Client: The target is the RNA polymerase sigma-70 region 4 domain-containing protein from Streptomyces carminius: MPAAYAAFCAPRRDVYTRYVAVRLGCRQLGEELAQAALGDLAMVWSEALQSASPAALAWNLLRSRIAARSSCSRGKGLHRVLPADQADALTLRYRVGVPLGQAADLLGISDREMAALVRTALRGLTDPACIS

The starting nanobody is: QVQLQESGGGLVQAGGSLRLSCAASGSNFIIDSAGWYRQAPGKEREFVAAIARDGITLYADSVKGRFTISRDNAKNTVYLQMNSLKPEDTAVYYCAVRDRRPSSSGYWGQGTQVTVSS

Modelled complex:
């Protein structure tokens, strides 16, 4: 595999695993689906490099693997009540516990966009109207 | 009409503990999800902790491991247990709750002062 692909995957393998484990309530699925999503990325690596964001494309591949397993009822929490991008932002920041910059990098968005997304998600969860 | 009664604030030495309560009352009001926010003088209000309908809890980085949010559905009350308090935790703490009923919006408490002396 190209050195760039390996460098892209190395910092993501563990955090993808933790995200899936938290979301689905199962560490073994976390390992399985993270490896599968990065394997999917390997098959389209040239296309990913030509995309607006390889990180966002990789994240969508992970979401596709999770969606294929959605018959599992575990881990429905935030994704049941929030739009997917908002639920992902809260899950990464507060359940997995990664810093804001790392969460932004994983989703392929800027730190400013991630901060706004987190703020909007928290408002949707606890306060439908009030504070900016 | 919904009323939120916040209590449990006060003055405490660094390293001490406080337990905040937020009791919701009103016709047919049932807490769906809830959170605590805080505001120090001259600063923006910031997220502290939240508890979702399904019991999932979220914590700001600055309080994780020290604070615990919980709820008692029978009493329609949300709690924030604050341990190992630091002077940086000094703020007015606000409870925010969402109603489970359709078409209802969220509500804020009036705030309770927490002061942590060094």

Consultant: Every structure and outcome here is computed rather than measured, with effects on binding inferred from how the predicted interfaces score.

Client: Numbering each chain sequentially, the first design has arginine in place of Ser33 and lysine in place of Arg98. What happens?

Consultant: Ser33 hydrogen-bonds to the backbone of target Leu125, while Arg98 bonds to the backbone of target Gly124 and rests against Thr126 and Pro128. The design ranks better and becomes the parent for further mutations. Arg33 keeps serine's bond, adds one to the target's Gly124 backbone and lies against Leu125. Lys98 bonds to the target backbone at Arg123, Gly124, Asp127 and Cys130. Long, positive side chains probably suit these backbone carbonyls, though neither mutation can be credited alone.

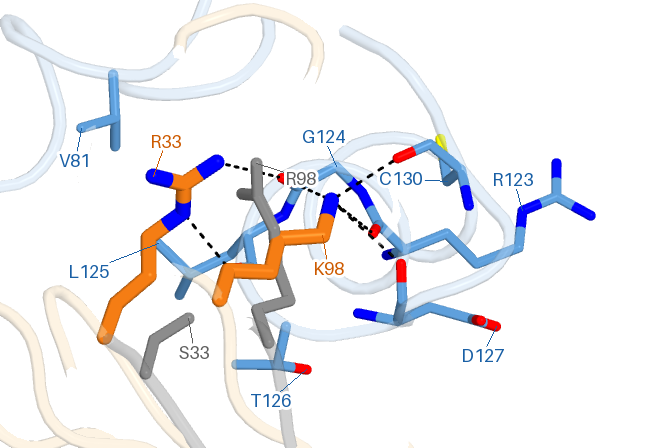
Arginine in place of Ser33 and lysine in place of Arg98 by target Arg123 to Asp127, with old side chains gray, new ones orange and target residues blue. Throughout, dashed lines are the polar contacts of just the one model drawn; the text counts only contacts that most of the models share.

Client: What about tyrosine in place of Arg53, in CDR2?

Consultant: Arg53 sits near the like charge of target Arg80. The mutation is predicted to be tolerated, with no real gain, so the parent stays. Tyr53 only grazes that arginine, and binder Arg100 now lies near it, so one repulsion may simply replace another.

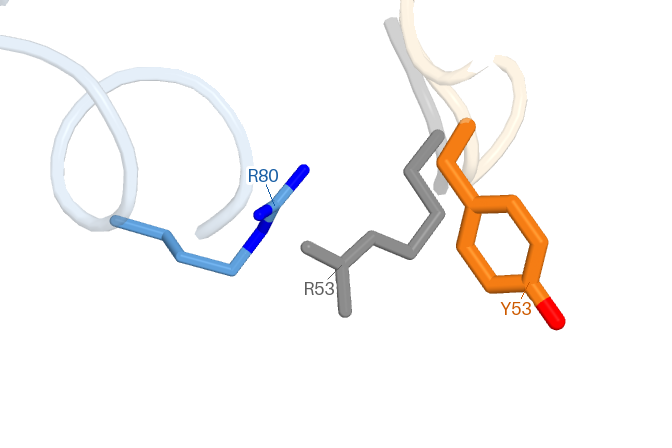
Tyrosine in place of Arg53, with target Arg80.

Client: And tyrosine in place of Arg53 together with leucine in place of Ala34?

Consultant: Arg53 faces target Arg80, and Ala34 in CDR1 hardly reaches target Thr126. This pair ranks worse than the parent. Leu34 gains no contact, and Tyr53 has no stable partner. Since tyrosine alone is tolerated, leucine is the likely cause, perhaps because it fits poorly within the nanobody.

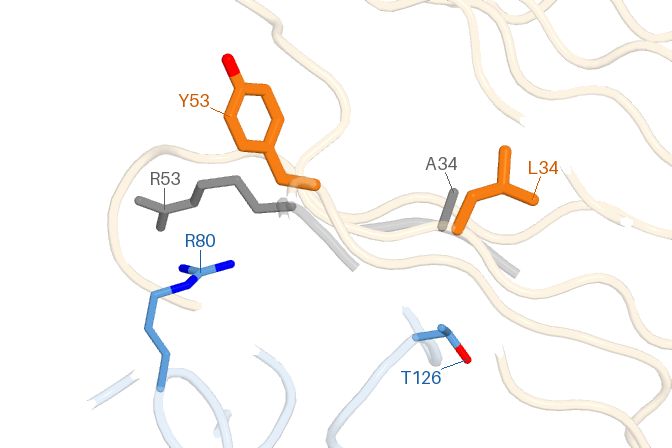
Leucine in place of Ala34 and tyrosine in place of Arg53, with target Arg80 and Thr126.

Client: How does isoleucine in place of Leu58 fare, with phenylalanine in place of Lys98?

Consultant: Leu58 in CDR2 leans on target Tyr94 and Arg95, and Lys98 in CDR3 supplies those bonds to the target backbone. Predicted binding is far weaker. The model finds no reliable placement for the binder, so new contacts cannot be read. Phenylalanine's side chain cannot donate lysine's hydrogen bonds, and isoleucine branches differently from leucine; either could be responsible.

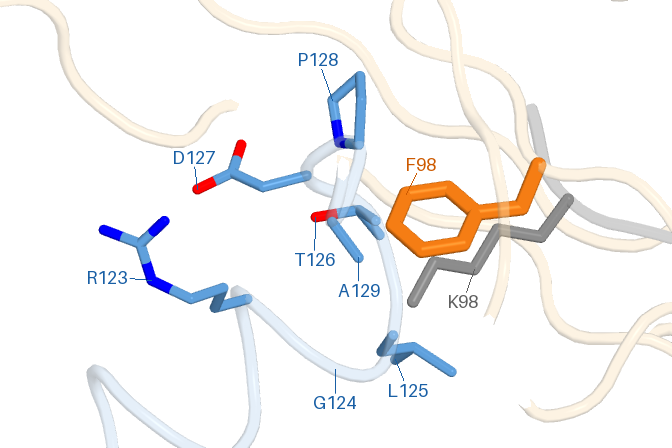
Phenylalanine in place of Lys98, with target Arg123 to Ala129.

Client: What does arginine in place of Tyr107 do?

Consultant: Tyr107, at the end of CDR3, just brushes target Pro128. The design ranks about level with the parent, which is kept. Arg107 is equally peripheral, and its charge apparently finds no partner.

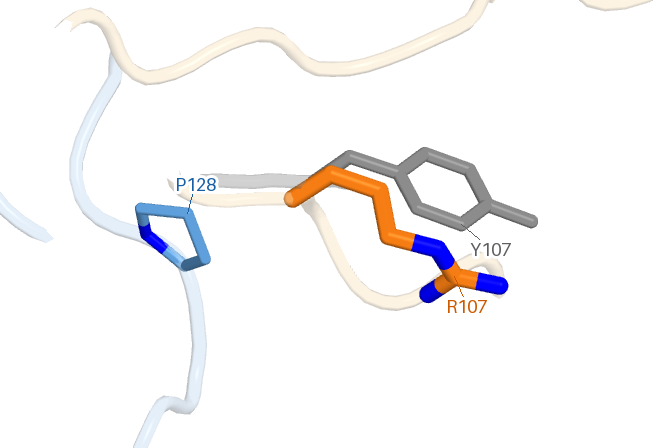
Arginine in place of Tyr107, with target Pro128.

Client: What about proline in place of Arg53?

Consultant: The parent still has Arg53 beside positive target Arg80. This mutation is predicted to be advantageous and is carried forward. Pro53 nestles against target Gly77, Arg80 and Val81, and binder Ala52 now meets target Leu125. Tyrosine also removes the charge, without benefit, so the fit of proline's compact ring is the likelier explanation.

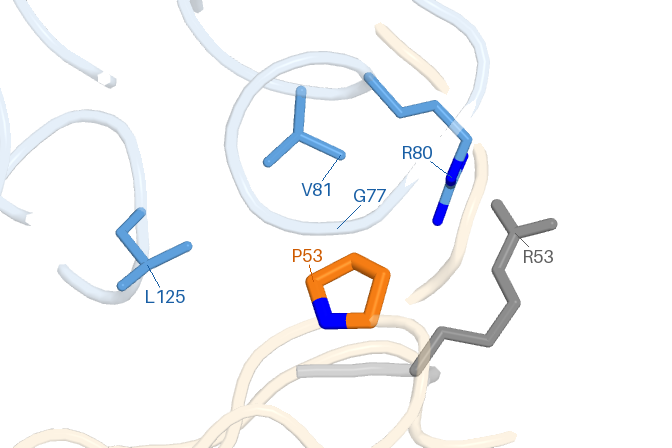
Proline in place of Arg53, with target Gly77, Arg80, Val81 and Leu125.

Client: In CDR1, what comes of glutamate in place of Asp32 and asparagine in place of Ala34?

Consultant: Asp32 forms a salt bridge with target Arg80, while Ala34 is marginal to target Thr126. The design ranks higher and becomes the parent. Glu32 keeps the bridge and Asn34 stays marginal, so the contacts do not explain the gain. Glutamate's longer reach might ease the pairing, but the two mutations are not separated.

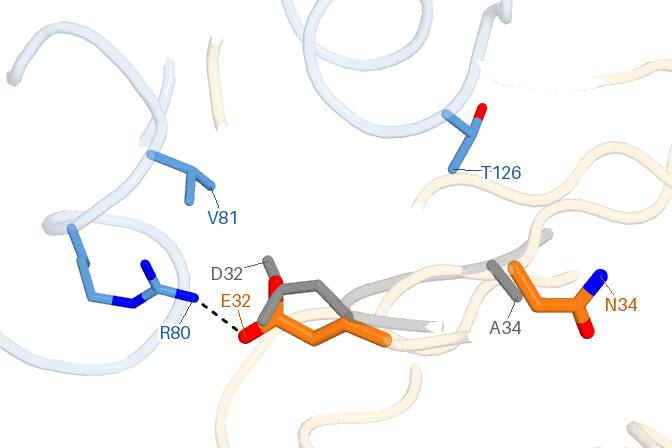
Glutamate in place of Asp32 and asparagine in place of Ala34, with target Arg80, Val81 and Thr126.

Client: And lysine in place of Asn34?

Consultant: Asn34 only skims target Thr126. By the model, this design is far less likely to bind. Lys34 makes little contact itself, but its surroundings shift: binder Tyr37 gains contacts with target Thr126 and Asp127, while binder Phe47 loses target Tyr94 and binder Ile56 loses target Gly77. Taken with the leucine result, this suggests that larger side chains here disturb how the binder sits.

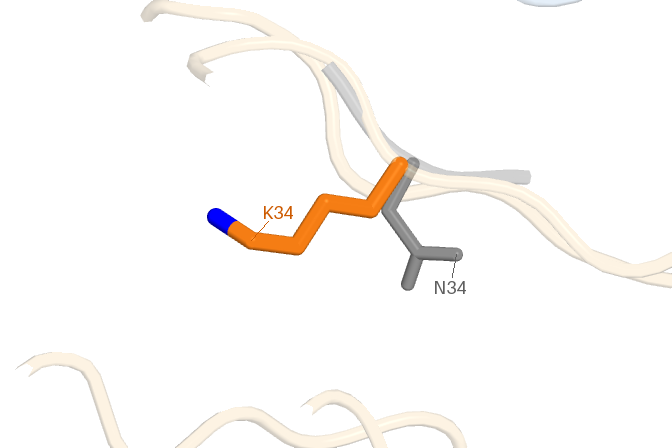
Lysine in place of Asn34, with no target residue near enough to draw.

Client: What happens with glutamate in place of Ile56?

Consultant: Ile56 in CDR2 lies against target Gly77 and Arg95. The design ranks lower. Glu56 does form a salt bridge with target Arg95 and a hydrogen bond to the Leu78 backbone, but binder Arg33 loses its bond to target Gly124. The new polar contacts may not repay the cost of stripping water from a charged group.

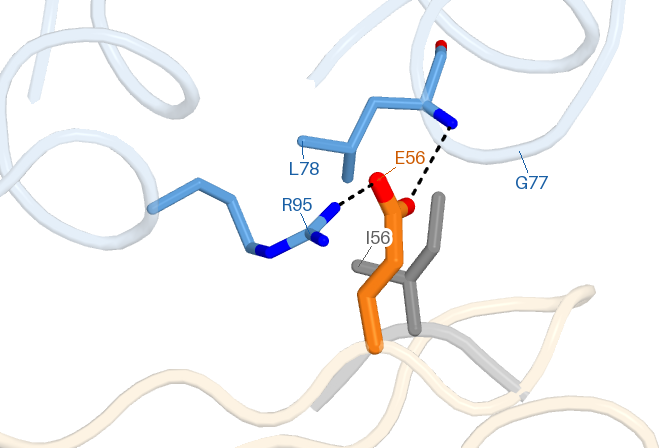
Glutamate in place of Ile56, with target Gly77, Leu78 and Arg95.

Client: How about threonine in place of Ser105?

Consultant: Ser105 in CDR3 has only a glancing contact with target Pro128. Predicted binding is essentially unchanged, and the parent keeps serine. Thr105 holds no lasting contact, so its extra methyl group probably has nothing to rest on.

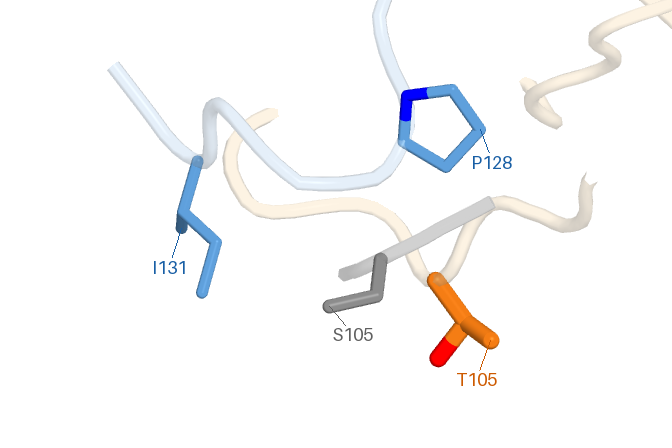
Threonine in place of Ser105, with target Pro128 and Ile131.

Client: What follows from leucine in place of Asp54?

Consultant: Asp54 in CDR2 touches target Gly77 and hydrogen-bonds to its backbone. The mutation is predicted to be severely damaging. Leu54 still touches the glycine, but the bond is gone, and binder Phe47 loses target Tyr94. This target loop seems to need a polar partner, which a hydrocarbon of similar shape cannot supply.

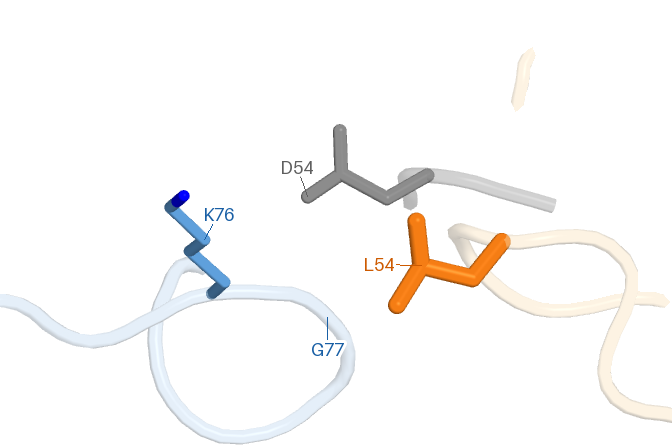
Leucine in place of Asp54, with target Lys76 and Gly77.

Client: And tryptophan in place of Ile56, with phenylalanine in place of Tyr107?

Consultant: Ile56 spans target Gly77 and Arg95, while Tyr107 scarcely meets target Pro128. Together the mutations rank worse. Trp56 lies on target Tyr94 and Arg95, and Phe107 remains peripheral. Binder Asp54 gains a salt bridge to target Arg95, but binder Arg33, Ala52 and Pro53 lose their contacts with target Gly124, Leu125 and Arg80, respectively. The bulky indole may displace its neighbors, although its effect is not isolated.

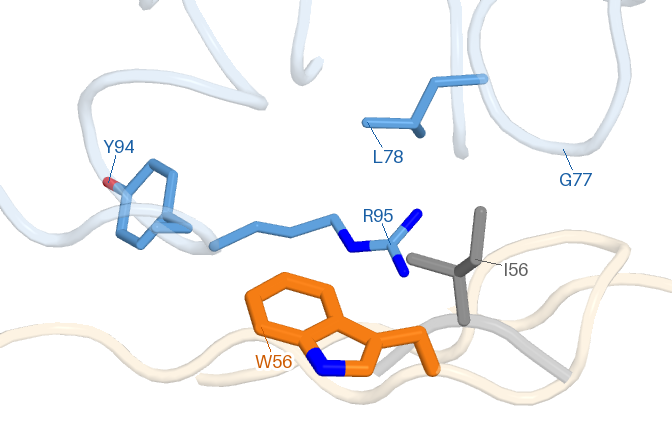
Tryptophan in place of Ile56, with target Gly77, Leu78, Tyr94 and Arg95.

Client: What about asparagine in place of Glu32?

Consultant: Glu32 pairs its charge with target Arg80. Predicted binding is weaker with asparagine. Asn32 has no consistent partner, binder Arg33 loses target Val81 and Gly124, and binder Ala52 loses target Leu125. Both aspartate and glutamate make the bridge, so a negative charge here probably helps hold the neighboring contacts in place.

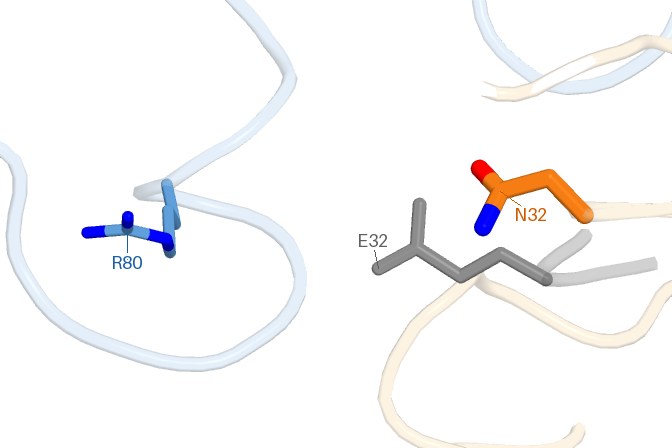
Asparagine in place of Glu32, with target Arg80.

Client: How does arginine in place of Leu58 compare?

Consultant: Leu58 rests on target Tyr94 and Arg95. This design ranks far lower than the parent, and its bound arrangement is too uncertain to interpret. A long, positive side chain plausibly disrupts the nonpolar packing and repels target Arg95.

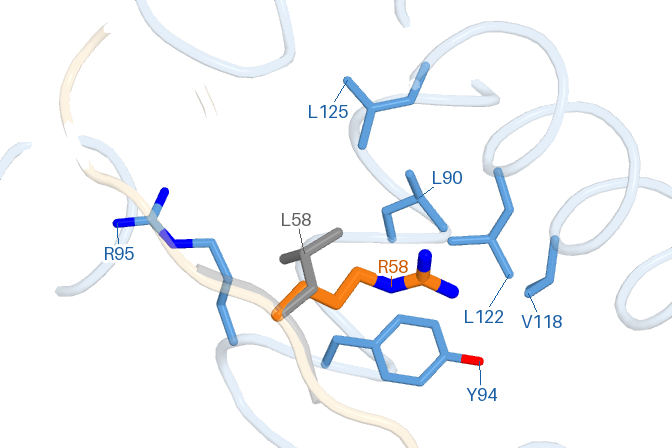
Arginine in place of Leu58, overlaid on the parent's pose by target Leu90, Tyr94, Arg95 and Leu122.

Client: What about tyrosine in place of Asp54, with arginine in place of Ser105?

Consultant: Asp54 bonds to the backbone of target Gly77, and Ser105 is at the fringe of target Pro128. The model makes this design much less likely to bind and yields no trustworthy complex. Losing aspartate is the natural suspect, given the leucine result at that position, but Arg105 may contribute.

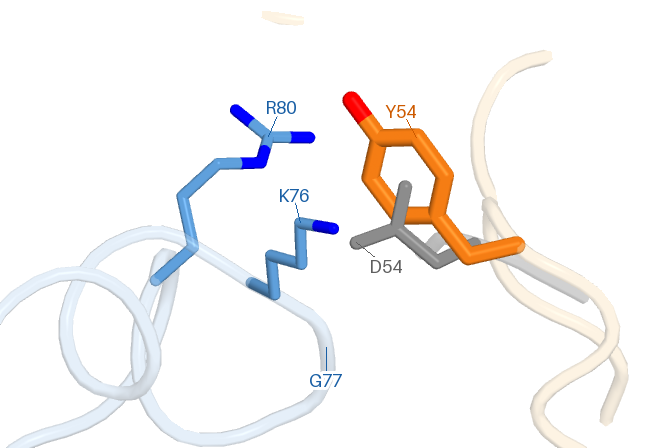
Tyrosine in place of Asp54, overlaid on the parent's pose by target Lys76, Gly77 and Arg80.

Client: And serine in place of Tyr107?

Consultant: Tyr107 still only brushes target Pro128. The design ranks better, and serine is kept. Ser107 itself makes little contact, but binder Arg33 and Lys98 gain hydrogen bonds to target Ser132, and Lys98 settles against target Pro128. A small residue may let the target's tail come closer, which would also explain why bulky arginine brings no gain.

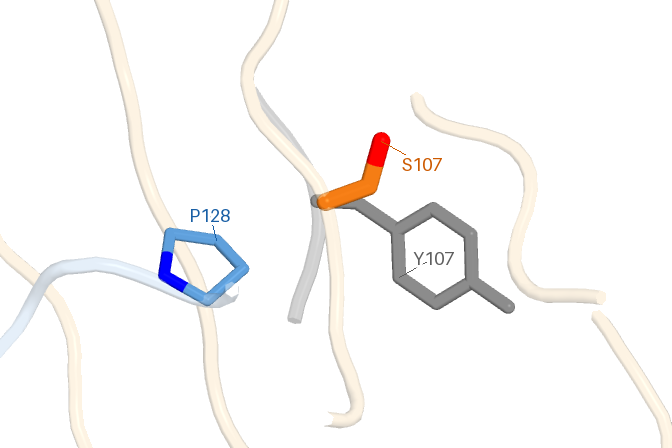
Serine in place of Tyr107, with target Pro128.

Client: Which design is best overall?

Consultant: That one, which carries Glu32, Arg33, Asn34, Pro53, Lys98 and Ser107. It ranks far higher than the start and has a confidently predicted interface: QVQLQESGGGLVQAGGSLRLSCAASGSNFIIERNGWYRQAPGKEREFVAAIAPDGITLYADSVKGRFTISRDNAKNTVYLQMNSLKPEDTAVYYCAVKDRRPSSSGSWGQGTQVTVSS

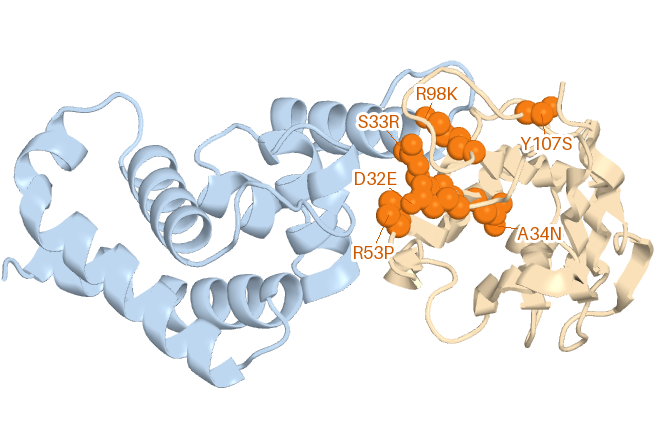
The final complex, with the target pale blue, the binder pale orange and side chains that differ from the start as orange spheres.

Client: What does this target want from a binder?

Consultant: The predictions favor long hydrogen-bond donors, Arg33 and Lys98, where the target's last helix runs into its tail, from Gly124 to Ser132. Around target Arg80 they favor an acid at binder position 32 and compact proline at 53, with binder Asp54 bonding to target Gly77. The binder's aliphatic Ile56 and Leu58 suit the surface around target Arg95.

The framework also takes part, though no mutation tests it: Tyr37 bonds to target Thr126, Phe47 covers target Tyr94 and Leu122, Asp61 pairs with target Arg93, and Trp108 engages target Asp127 and Pro128.

At the margins, the predictions prefer modest side chains, such as the binder's Asn34 and Ser107. They argue against leucine or lysine at 34, losing the acid at 32 or 54, and putting glutamate at 56 or arginine at 58, even where a new salt bridge forms.